The target is an HTH cro/C1-type domain-containing protein from Cyanobacteriota.

Target sequence: MSIHKQIINQPEIGQFIYEIRLVMGLTQEELAIILGVTLPTVNRWENGHNKPSKLAVQQIEVLVEKLGEKGQKILAKYHLAT

Starting antibody Fv, with VH and VL each numbered sequentially: VH: DVQLQESGPGLVKPSQSLSLTCSVTGYVGDEPDWWNWIRQFPGNKLEWMGYIGFDGGTDYNPSLKNRVSITRDTSKNQFFLKLNSVTAEDTARYYCTRRTPTESYWGQGTLVTVSA VL: DIVMTQSQKFMSTSVGDRVSITCKASQNIDNYLAWYQQKPGQSPKLLIYSASYRFTGVPDRFTGSGSGTDFTLTINNMKSEDLADYFCQQQKNNVRTFGAGTKLELK

Folding the sequences together gives this model.
């Protein structure tokens, strides 16, 4: 599954990131630490102000895979499941 | 299974430092994790004291006024709490916890009494 | 700091009842709310995270709801093993504040 190979526009990618973060039980700051970005960057993604980089999307894919079925349900909601 | 065990002195005199160790046994996965200290006062009030994260970063409850430090020794699977300048108000049961995106573990807690 | 208020310190209930425990935040915390269960002599255990997600192994009779400032933990079909203290915790900011707790008791 390669989310980074799909064209996902705002606001959908921000909503997806928000929901994945909630399923992980993370704050925006904690997700920022995991992804190696700043807190404002995660905030801007979730609020639809800019798109995550290819690297950030790849890191998010790894996290989604670790969520198992919970992650797959969210992927299906945003039409990202295979 | 992962298990957490707090250890340290159960009695500490006022103005001294409280030092606790959290020892970790069992499989610790490769997920990003945060290692917390949380204490429970007489009367059951819970207080988050701080954490050390997988990246070595720390964050502390500002109410502790820089009295607290949390460190870890990854070679021994241990992490540590130091609380300086204790008073009777620091009497509590102290828990160490591990949180990941998929896991939440708490130790059994260790009672620390601060008394002359 | 964000103050978490659990207005009911004690709640009397019976096996089989539907029980609702409330928690109010002093300011908006979005969905950054967890519920913990603590039985006598045990450490707290995570029940609900992100306001409404059950943690692994938590029976589906436990449900969390709410967002913003008003949150509810509901236990459907109350069982004797559910007699415990219940705490909410906000994780919106660095000070991860707990409510004072609600103790469930038998009538």
């Amino acid at each position: 599954m390669s989310i980074h190979k799909q064209i996902i526009n705002q606001p959908e990618i921000g909503q997806f990131i928000y929901e994945i973060r909630l399923v992980m039980g993370l704050t925006q700051e904690e997700l920022a630490i995991i992804l190696g970005v700043t807190l404002p960057t995660v905030n801007r993604w979730e609020n639809g102000h800019n798109k995550p980089s290819k690297l950030a999307v790849q890191q998010i894919e790894v996290l989604v895979e670790k969520l198992g079925e919970k992650g797959q349900k969210i992927l299906a909601k945003y039409h990202l499941a295979t | 299974d992962v298990q957490l065990q707090e250890s340290g002195p159960g009695l500490v005199k006022p103005s001294q430092s409280l030092s606790l160790t959290c020892s970790v046994t069992g499989y610790v996965g490769d997920e990003p994790d945060w290692w917390n200290w949380i204490r429970q006062f007489p009367g059951n009030k819970l207080e988050w004291m701080g954490y050390i994260g997988f990246d070595g970063g720390t964050d502390y409850n500002p109410s502790l006024k820089n009295r607290v430090s949390i460190t870890r020794d990854t070679s021994k699977n241990q992490f540590f709490l130091k609380l300086n300048s204790v008073t009777a108000e620091d009497t509590a049961r102290y828990y160490c916890t591990r949180r990941t995106p998929t896991e939440s573990y708490w130790g059994q807690g260790t009672l620390v009494t601060v008394s002359a | 700091d964000i103050v978490m208020t659990q207005s009911q310190k004690f709640m009397s209930t019976s096996v089989g009842d539907r029980v609702s425990i409330t928690c109010k935040a002093s300011q908006n915390i979005d969905n950054y709310l967890a519920w913990y269960q603590q039985k006598p002599g045990q450490s707290p255990k995570l029940l609900i995270y992100s306001a409404s997600y059950r943690f692994t192994g938590v029976p589906d009779r436990f449900t969390g709801s709410g967002s913003g400032t008003d949150f509810t933990l509901t236990i459907n079909n109350m069982k004797s093993e559910d007699l415990a203290d219940y705490f909410c915790q906000q994780q919106k900011n660095n000070v991860r504040t707990f409510g004072a707790g609600t103790k469930l008791e038998l009538k």

All structures here are computed rather than measured, so every effect on binding is a prediction.

## Trial 1: VL 32 and 50

The first trial puts lysine in place of VL Tyr32 and valine in place of VL Ser50. The tyrosine lies against target Arg21 and hydrogen-bonds to it, while the serine touches target Leu22 and bonds to its backbone. Computed binding goes down, and the starting design is retained. The variant cannot be placed reliably on the target. Plausibly, lysine is repelled by Arg21 and valine misses the serine's hydrogen bond, but the two effects are not separated.

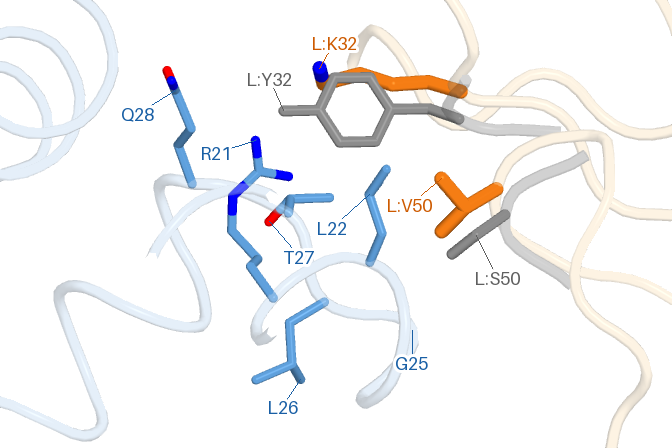
Lysine in place of VL Tyr32 and valine in place of VL Ser50, overlaid on the earlier pose near target Arg21 and Leu22, with old side chains gray, new ones orange and target residues blue. Each close-up shows one of several predicted models, with close polar atoms joined by dashes; the text follows the consensus of the predictions, so the two can differ.

## Trial 2: VH 30

Glutamine is tried in place of VH Asp30, which forms a salt bridge with target Lys66. The variant is a poorer predicted binder and is set aside. Its position on the target is uncertain, although the loss of charge is a likely cause, since a neutral amide cannot form a salt bridge.

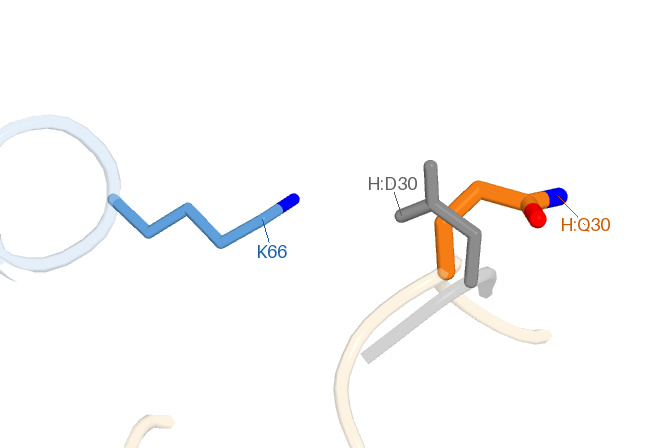
Glutamine in place of VH Asp30, with target Lys66.

## Trial 3: VH 101

This trial has isoleucine in place of VH Pro101, a CDR-H3 residue resting on target Met24. The replacement is predicted to be beneficial and is carried forward. Isoleucine keeps the Met24 contact and also reaches target Leu26 and Lys66, suggesting that its branched hydrocarbon covers nonpolar surface beyond the reach of the compact proline ring.

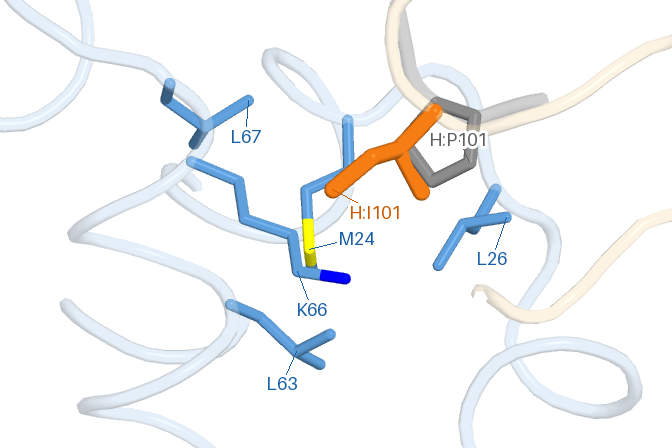
Isoleucine in place of VH Pro101, among target Met24, Leu26 and Lys66.

## Trial 4: VH 32 and VL 91

Tyrosine in place of VH Pro32 is combined with lysine in place of VL Gln91. The proline sits against target Ile34, and the glutamine only grazes target Gly25 and Thr27. Computed binding goes up sharply, and both replacements enter the best design so far.

The tyrosine spans target Ile34 and Leu63. The lysine hydrogen-bonds to the Gly25 backbone, lies along Thr27 and forms a salt bridge with target Glu30, while VH Ile101 gains contact with target Leu67. Both wider nonpolar coverage and the new charge pair probably help, in unknown proportions.

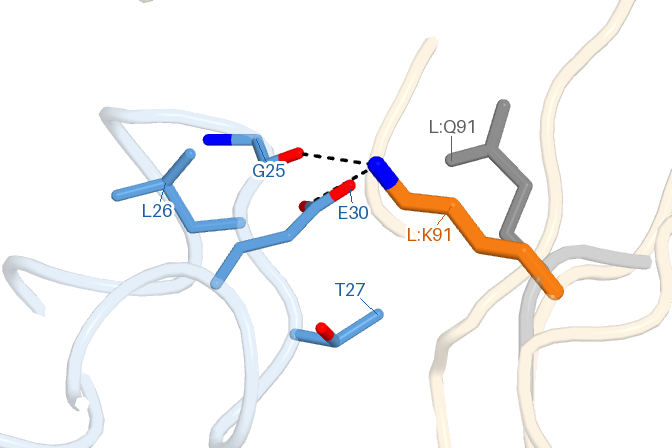
Lysine in place of VL Gln91, beside target Gly25, Thr27 and Glu30.

## Trial 5: VH 32 and 102

Proline returns in place of VH Tyr32, and arginine appears in place of VH Thr102. The tyrosine covers target Ile34 and Leu63, whereas the threonine scarcely meets target Lys66 and Leu67. The pair is predicted to be deleterious and is dropped. Proline reaches only Ile34, and arginine lies against Lys66. The cost may come from uncovering Leu63, from bringing two positive charges together, or from both.

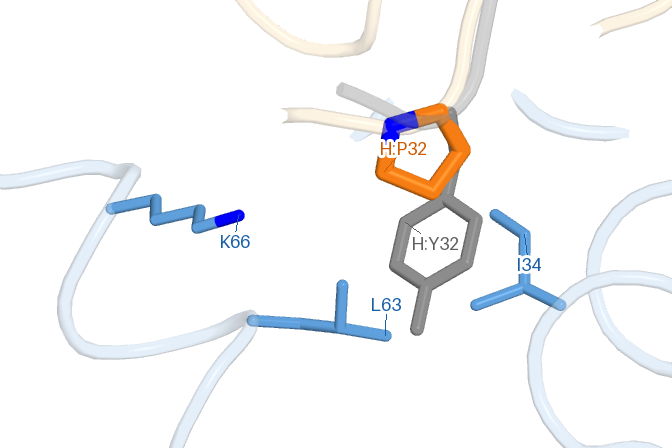
Proline in place of VH Tyr32, with target Ile34, Leu63 and Lys66.

## Trial 6: VH 99 and VL 91

The replacements are asparagine in place of VH Arg99, which brushes target Gly25, and leucine in place of VL Lys91, which engages target Gly25, Thr27 and Glu30. The result is a much poorer predicted binder, and neither is kept. No dependable arrangement of the complex emerges. Leucine can supply neither the lysine's hydrogen bond nor its salt bridge, a likely explanation, though the VH replacement may contribute.

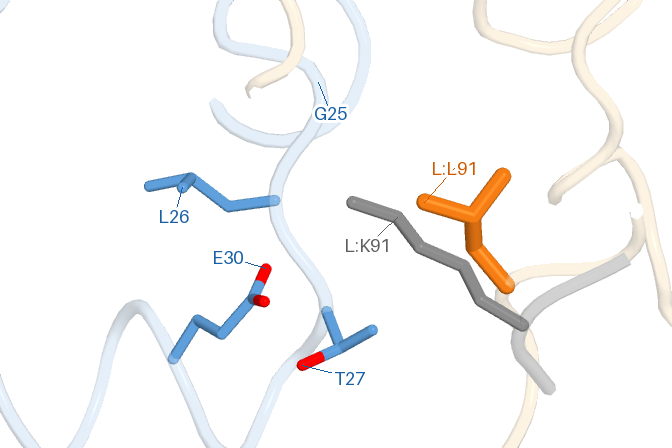
Leucine in place of VL Lys91, overlaid on the earlier pose near target Gly25, Thr27 and Glu30.

## Trial 7: VL 31 and 96

Here alanine stands in place of VL Asn31 and tyrosine in place of VL Arg96. The asparagine hydrogen-bonds to target Tyr18 and touches Leu22, and the arginine forms a salt bridge with target Glu30. Computed binding goes down steeply, leaving the best design so far unchanged.

Alanine hardly reaches Tyr18 or Leu22, and the new tyrosine finds no lasting partner. The antibody also shifts: VH Ile101 loses target Leu67, and VL Lys91 loses its bond to target Gly25 and its contact with Thr27. One or both of the original polar contacts may therefore help to hold the wider interface in register.

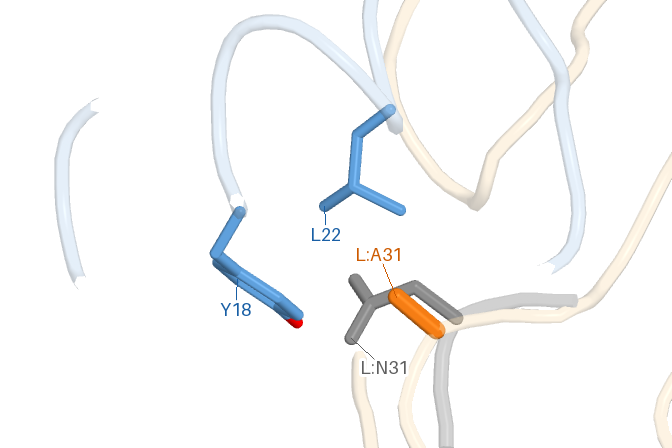
Alanine in place of VL Asn31, with target Tyr18 and Leu22.

## Trial 8: VH 101 and VL 53

Phenylalanine in place of VH Ile101 accompanies leucine in place of VL Tyr53. The isoleucine contacts target Met24, Leu26, Lys66 and Leu67, and the tyrosine lies over target Leu22 and Val23. Together they are predicted to be strongly deleterious replacements, and both are discarded. Phenylalanine trades Lys66 for target Ile34 and Leu63, leucine retains the tyrosine's partners, and VL Asn31 loses Leu22. These modest differences do not readily explain so large a decline.

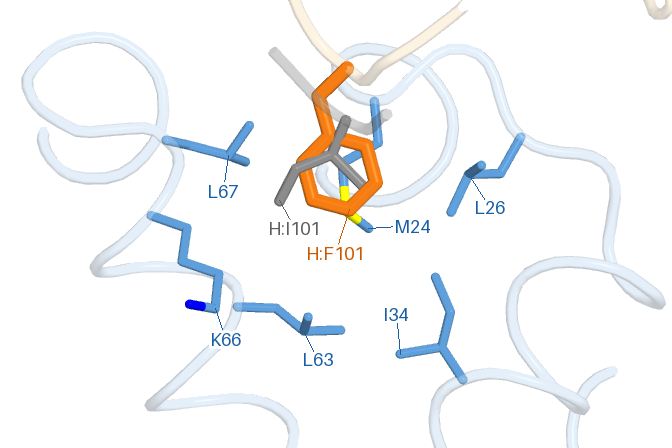
Phenylalanine in place of VH Ile101, among target Met24, Leu26, Ile34, Leu63 and Leu67.

## Trial 9: VH 34

Phenylalanine is tested in place of VH Trp34, whose indole rests on target Leu26, Glu30 and Ile34. This gives a poorer predicted binder, so tryptophan stays. The smaller ring keeps Glu30 and Ile34 and gains target Ile33, but gives up Leu26. In addition, VH Asp59 now lies close to target Glu29. Both the lost nonpolar contact and repulsion between these acids could be responsible.

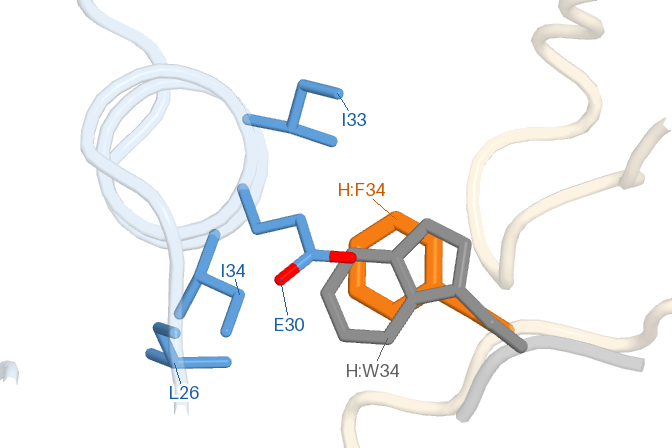
Phenylalanine in place of VH Trp34, with target Leu26, Glu30, Ile33 and Ile34.

## Trial 10: VH 99 and VL 32

Lysine is introduced in place of both VH Arg99 and VL Tyr32. The arginine skims target Gly25, while the tyrosine hydrogen-bonds to target Arg21 and lies against it and Thr27. Computed binding goes down markedly, and the variant is not retained. Its contacts cannot be assigned with confidence. As in trial 1, a positive charge replaces an aromatic ring beside Arg21, which casts suspicion on the VL replacement, although neither trial isolates it.

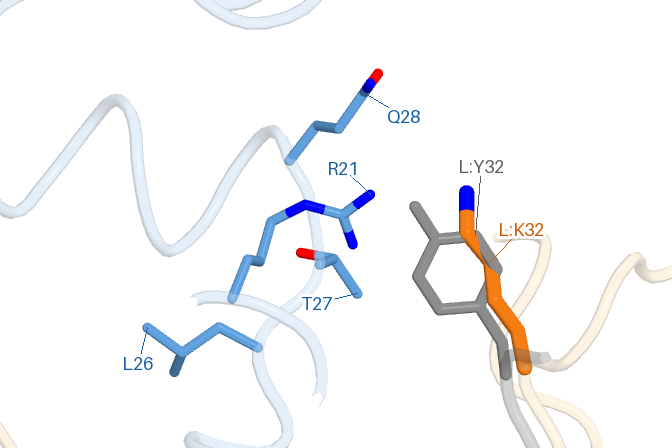
Lysine in place of VL Tyr32, with target Arg21 and Thr27.

## Trial 11: VL 50

This trial sets methionine in place of VL Ser50, which touches target Leu22 and hydrogen-bonds to its backbone. The replacement is predicted to be neutral, and serine remains. Methionine extends across target Leu22, Gly25 and Leu26, but the hydrogen bond disappears, as does the contact of VL Asn31 with Leu22. The added packing seems roughly to offset these losses.

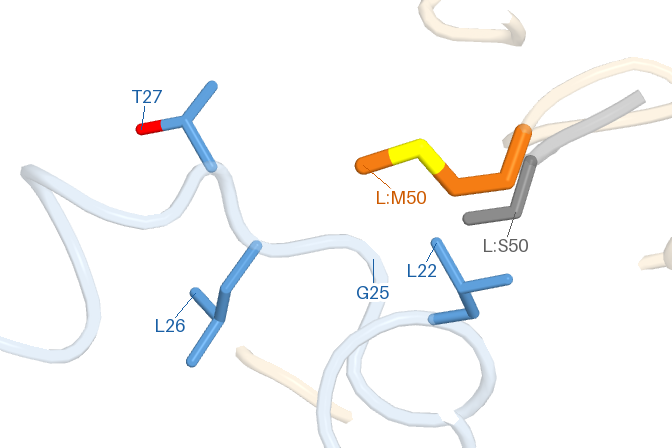
Methionine in place of VL Ser50, beside target Leu22, Gly25 and Leu26.

## Trial 12: Valine at VH 101

Valine is tried in place of VH Ile101, which touches target Met24, Leu26, Lys66 and Leu67. The variant is a poorer predicted binder and is not adopted. Like the original proline, valine reaches only Met24. Although branched and nonpolar like isoleucine, it is apparently too short to span this patch.

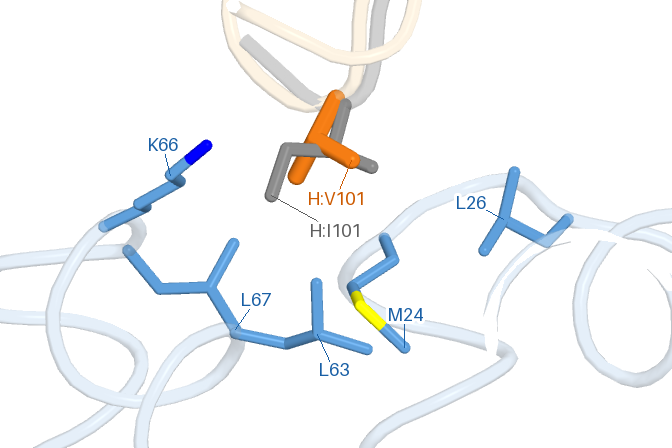
Valine in place of VH Ile101, with target Met24, Leu26, Lys66 and Leu67.

## Trial 13: Phenylalanine at VH 101

Phenylalanine in place of VH Ile101 is now tested alone, again starting from contacts with target Met24, Leu26, Lys66 and Leu67. Computed binding goes down, and isoleucine is kept. The ring adds target Ile34 and Leu63 while losing Leu67. Touching more residues is thus no guarantee of improvement, and a flat, rigid ring may simply fit less well. The steeper decline in trial 8 suggests that leucine in place of VL Tyr53 carries a further cost there.

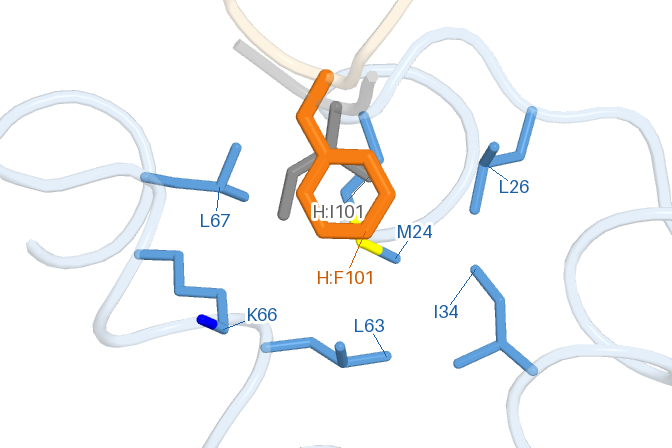
Phenylalanine in place of VH Ile101, among target Met24, Leu26, Ile34, Leu63 and Lys66.

## Trial 14: VH 59 and 99

Leucine in place of VH Asp59 is paired with lysine in place of VH Arg99. The aspartate has no persistent contact with the target, and the arginine only brushes target Gly25. The variant is a better predicted binder and becomes the best design so far.

The contacts do not explain the gain: leucine has no steady partner, lysine just grazes target Met24, and VH Ile101 loses target Leu67. Removing a negative charge that can approach target Glu29, as in trial 9, is one possibility. The result also shows that lysine at VH 99 can be tolerated, pointing further toward the VL replacement as the liability in trial 10.

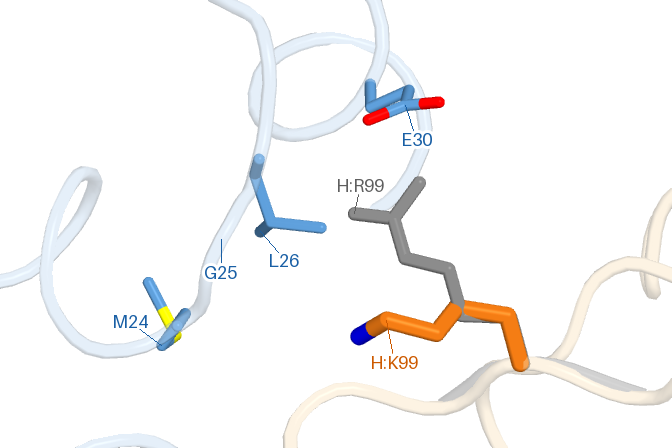
Lysine in place of VH Arg99, near target Met24 and Gly25.

## Trial 15: VH 32 and VL 94

This trial has lysine in place of VH Tyr32 and leucine in place of VL Asn94. The tyrosine rests on target Ile34 and Leu63, and the asparagine hydrogen-bonds to target Thr27 and Glu29, also lying against the latter. The combination is predicted to be strongly deleterious and is set aside. Lysine touches Ile34 and bonds to its backbone but leaves Leu63, while leucine keeps the Glu29 contact without either hydrogen bond. Each site probably receives unsuitable chemistry, with charge on a nonpolar patch and hydrocarbon against polar groups.

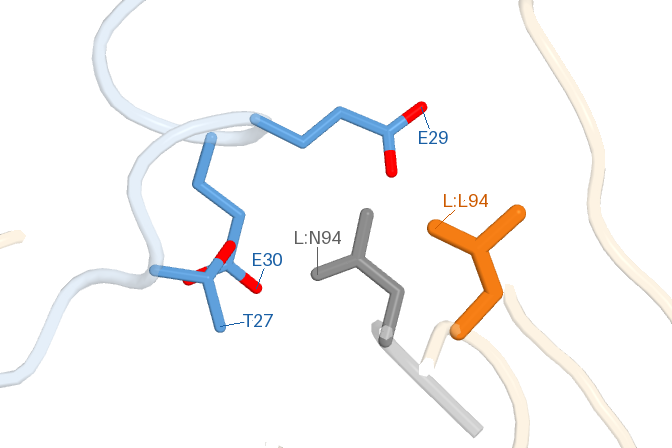
Leucine in place of VL Asn94, with target Thr27 and Glu29.

## Trial 16: VH 53 and VL 31

Alanine in place of VH Gly53 comes with histidine in place of VL Asn31. The glycine makes no stable target contact, whereas the asparagine hydrogen-bonds to target Tyr18 and touches Leu22. Computed binding is essentially unchanged, and neither replacement is carried forward. Alanine likewise finds no partner, and histidine only skims Tyr18. Unless the alanine compensates, the asparagine's contacts appear dispensable, which makes the loss of VL Arg96 the likelier cause in trial 7.

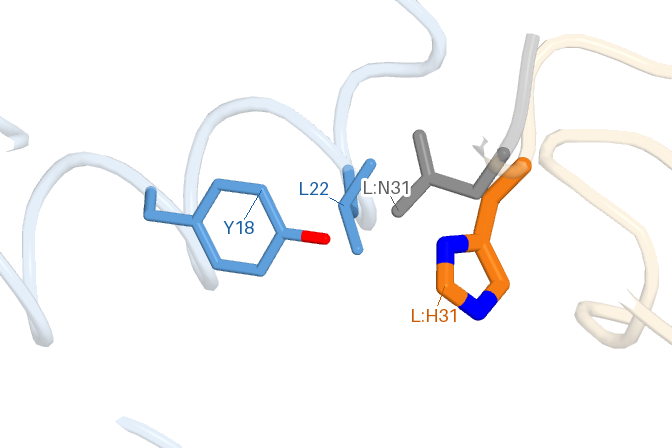
Histidine in place of VL Asn31, with target Tyr18 and Leu22.

## The resulting design

The best design overall comes from trial 14 and is a far better predicted binder than the start. It carries tyrosine in place of VH Pro32, leucine in place of VH Asp59, lysine in place of VH Arg99, isoleucine in place of VH Pro101 and lysine in place of VL Gln91.

Final sequences: VH: DVQLQESGPGLVKPSQSLSLTCSVTGYVGDEYDWWNWIRQFPGNKLEWMGYIGFDGGTLYNPSLKNRVSITRDTSKNQFFLKLNSVTAEDTARYYCTRKTITESYWGQGTLVTVSA VL: DIVMTQSQKFMSTSVGDRVSITCKASQNIDNYLAWYQQKPGQSPKLLIYSASYRFTGVPDRFTGSGSGTDFTLTINNMKSEDLADYFCQQKKNNVRTFGAGTKLELK

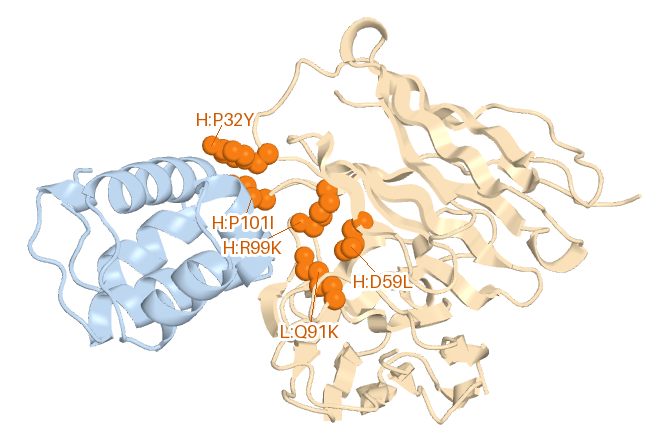
The whole final complex, with the target pale blue, the binder pale orange and side chains that differ from the start as orange spheres.

The predictions favor well-fitted nonpolar side chains over target Met24, Leu26, Ile34 and Leu63. Single replacements support tryptophan over phenylalanine at VH 34, and isoleucine over proline, valine or phenylalanine at VH 101. Paired replacements suggest tyrosine at VH 32.

Around target Thr27, Glu29 and Glu30, the predictions favor polar partners, again on paired evidence: positive charges at VL 91 and 96, and a hydrogen-bonding amide at VL 94. Tyrosines appear preferred at VL 32 and 53, along the target helix bearing Arg21, Leu22 and Val23, while VL 31 and 50 allow some variation. VH Leu59 and Lys99 are favored together, for uncertain reasons. The changes to avoid are those that remove salt bridges, strip hydrogen bonds from CDR-L3, or put like charges near target Arg21, Glu29 or Lys66.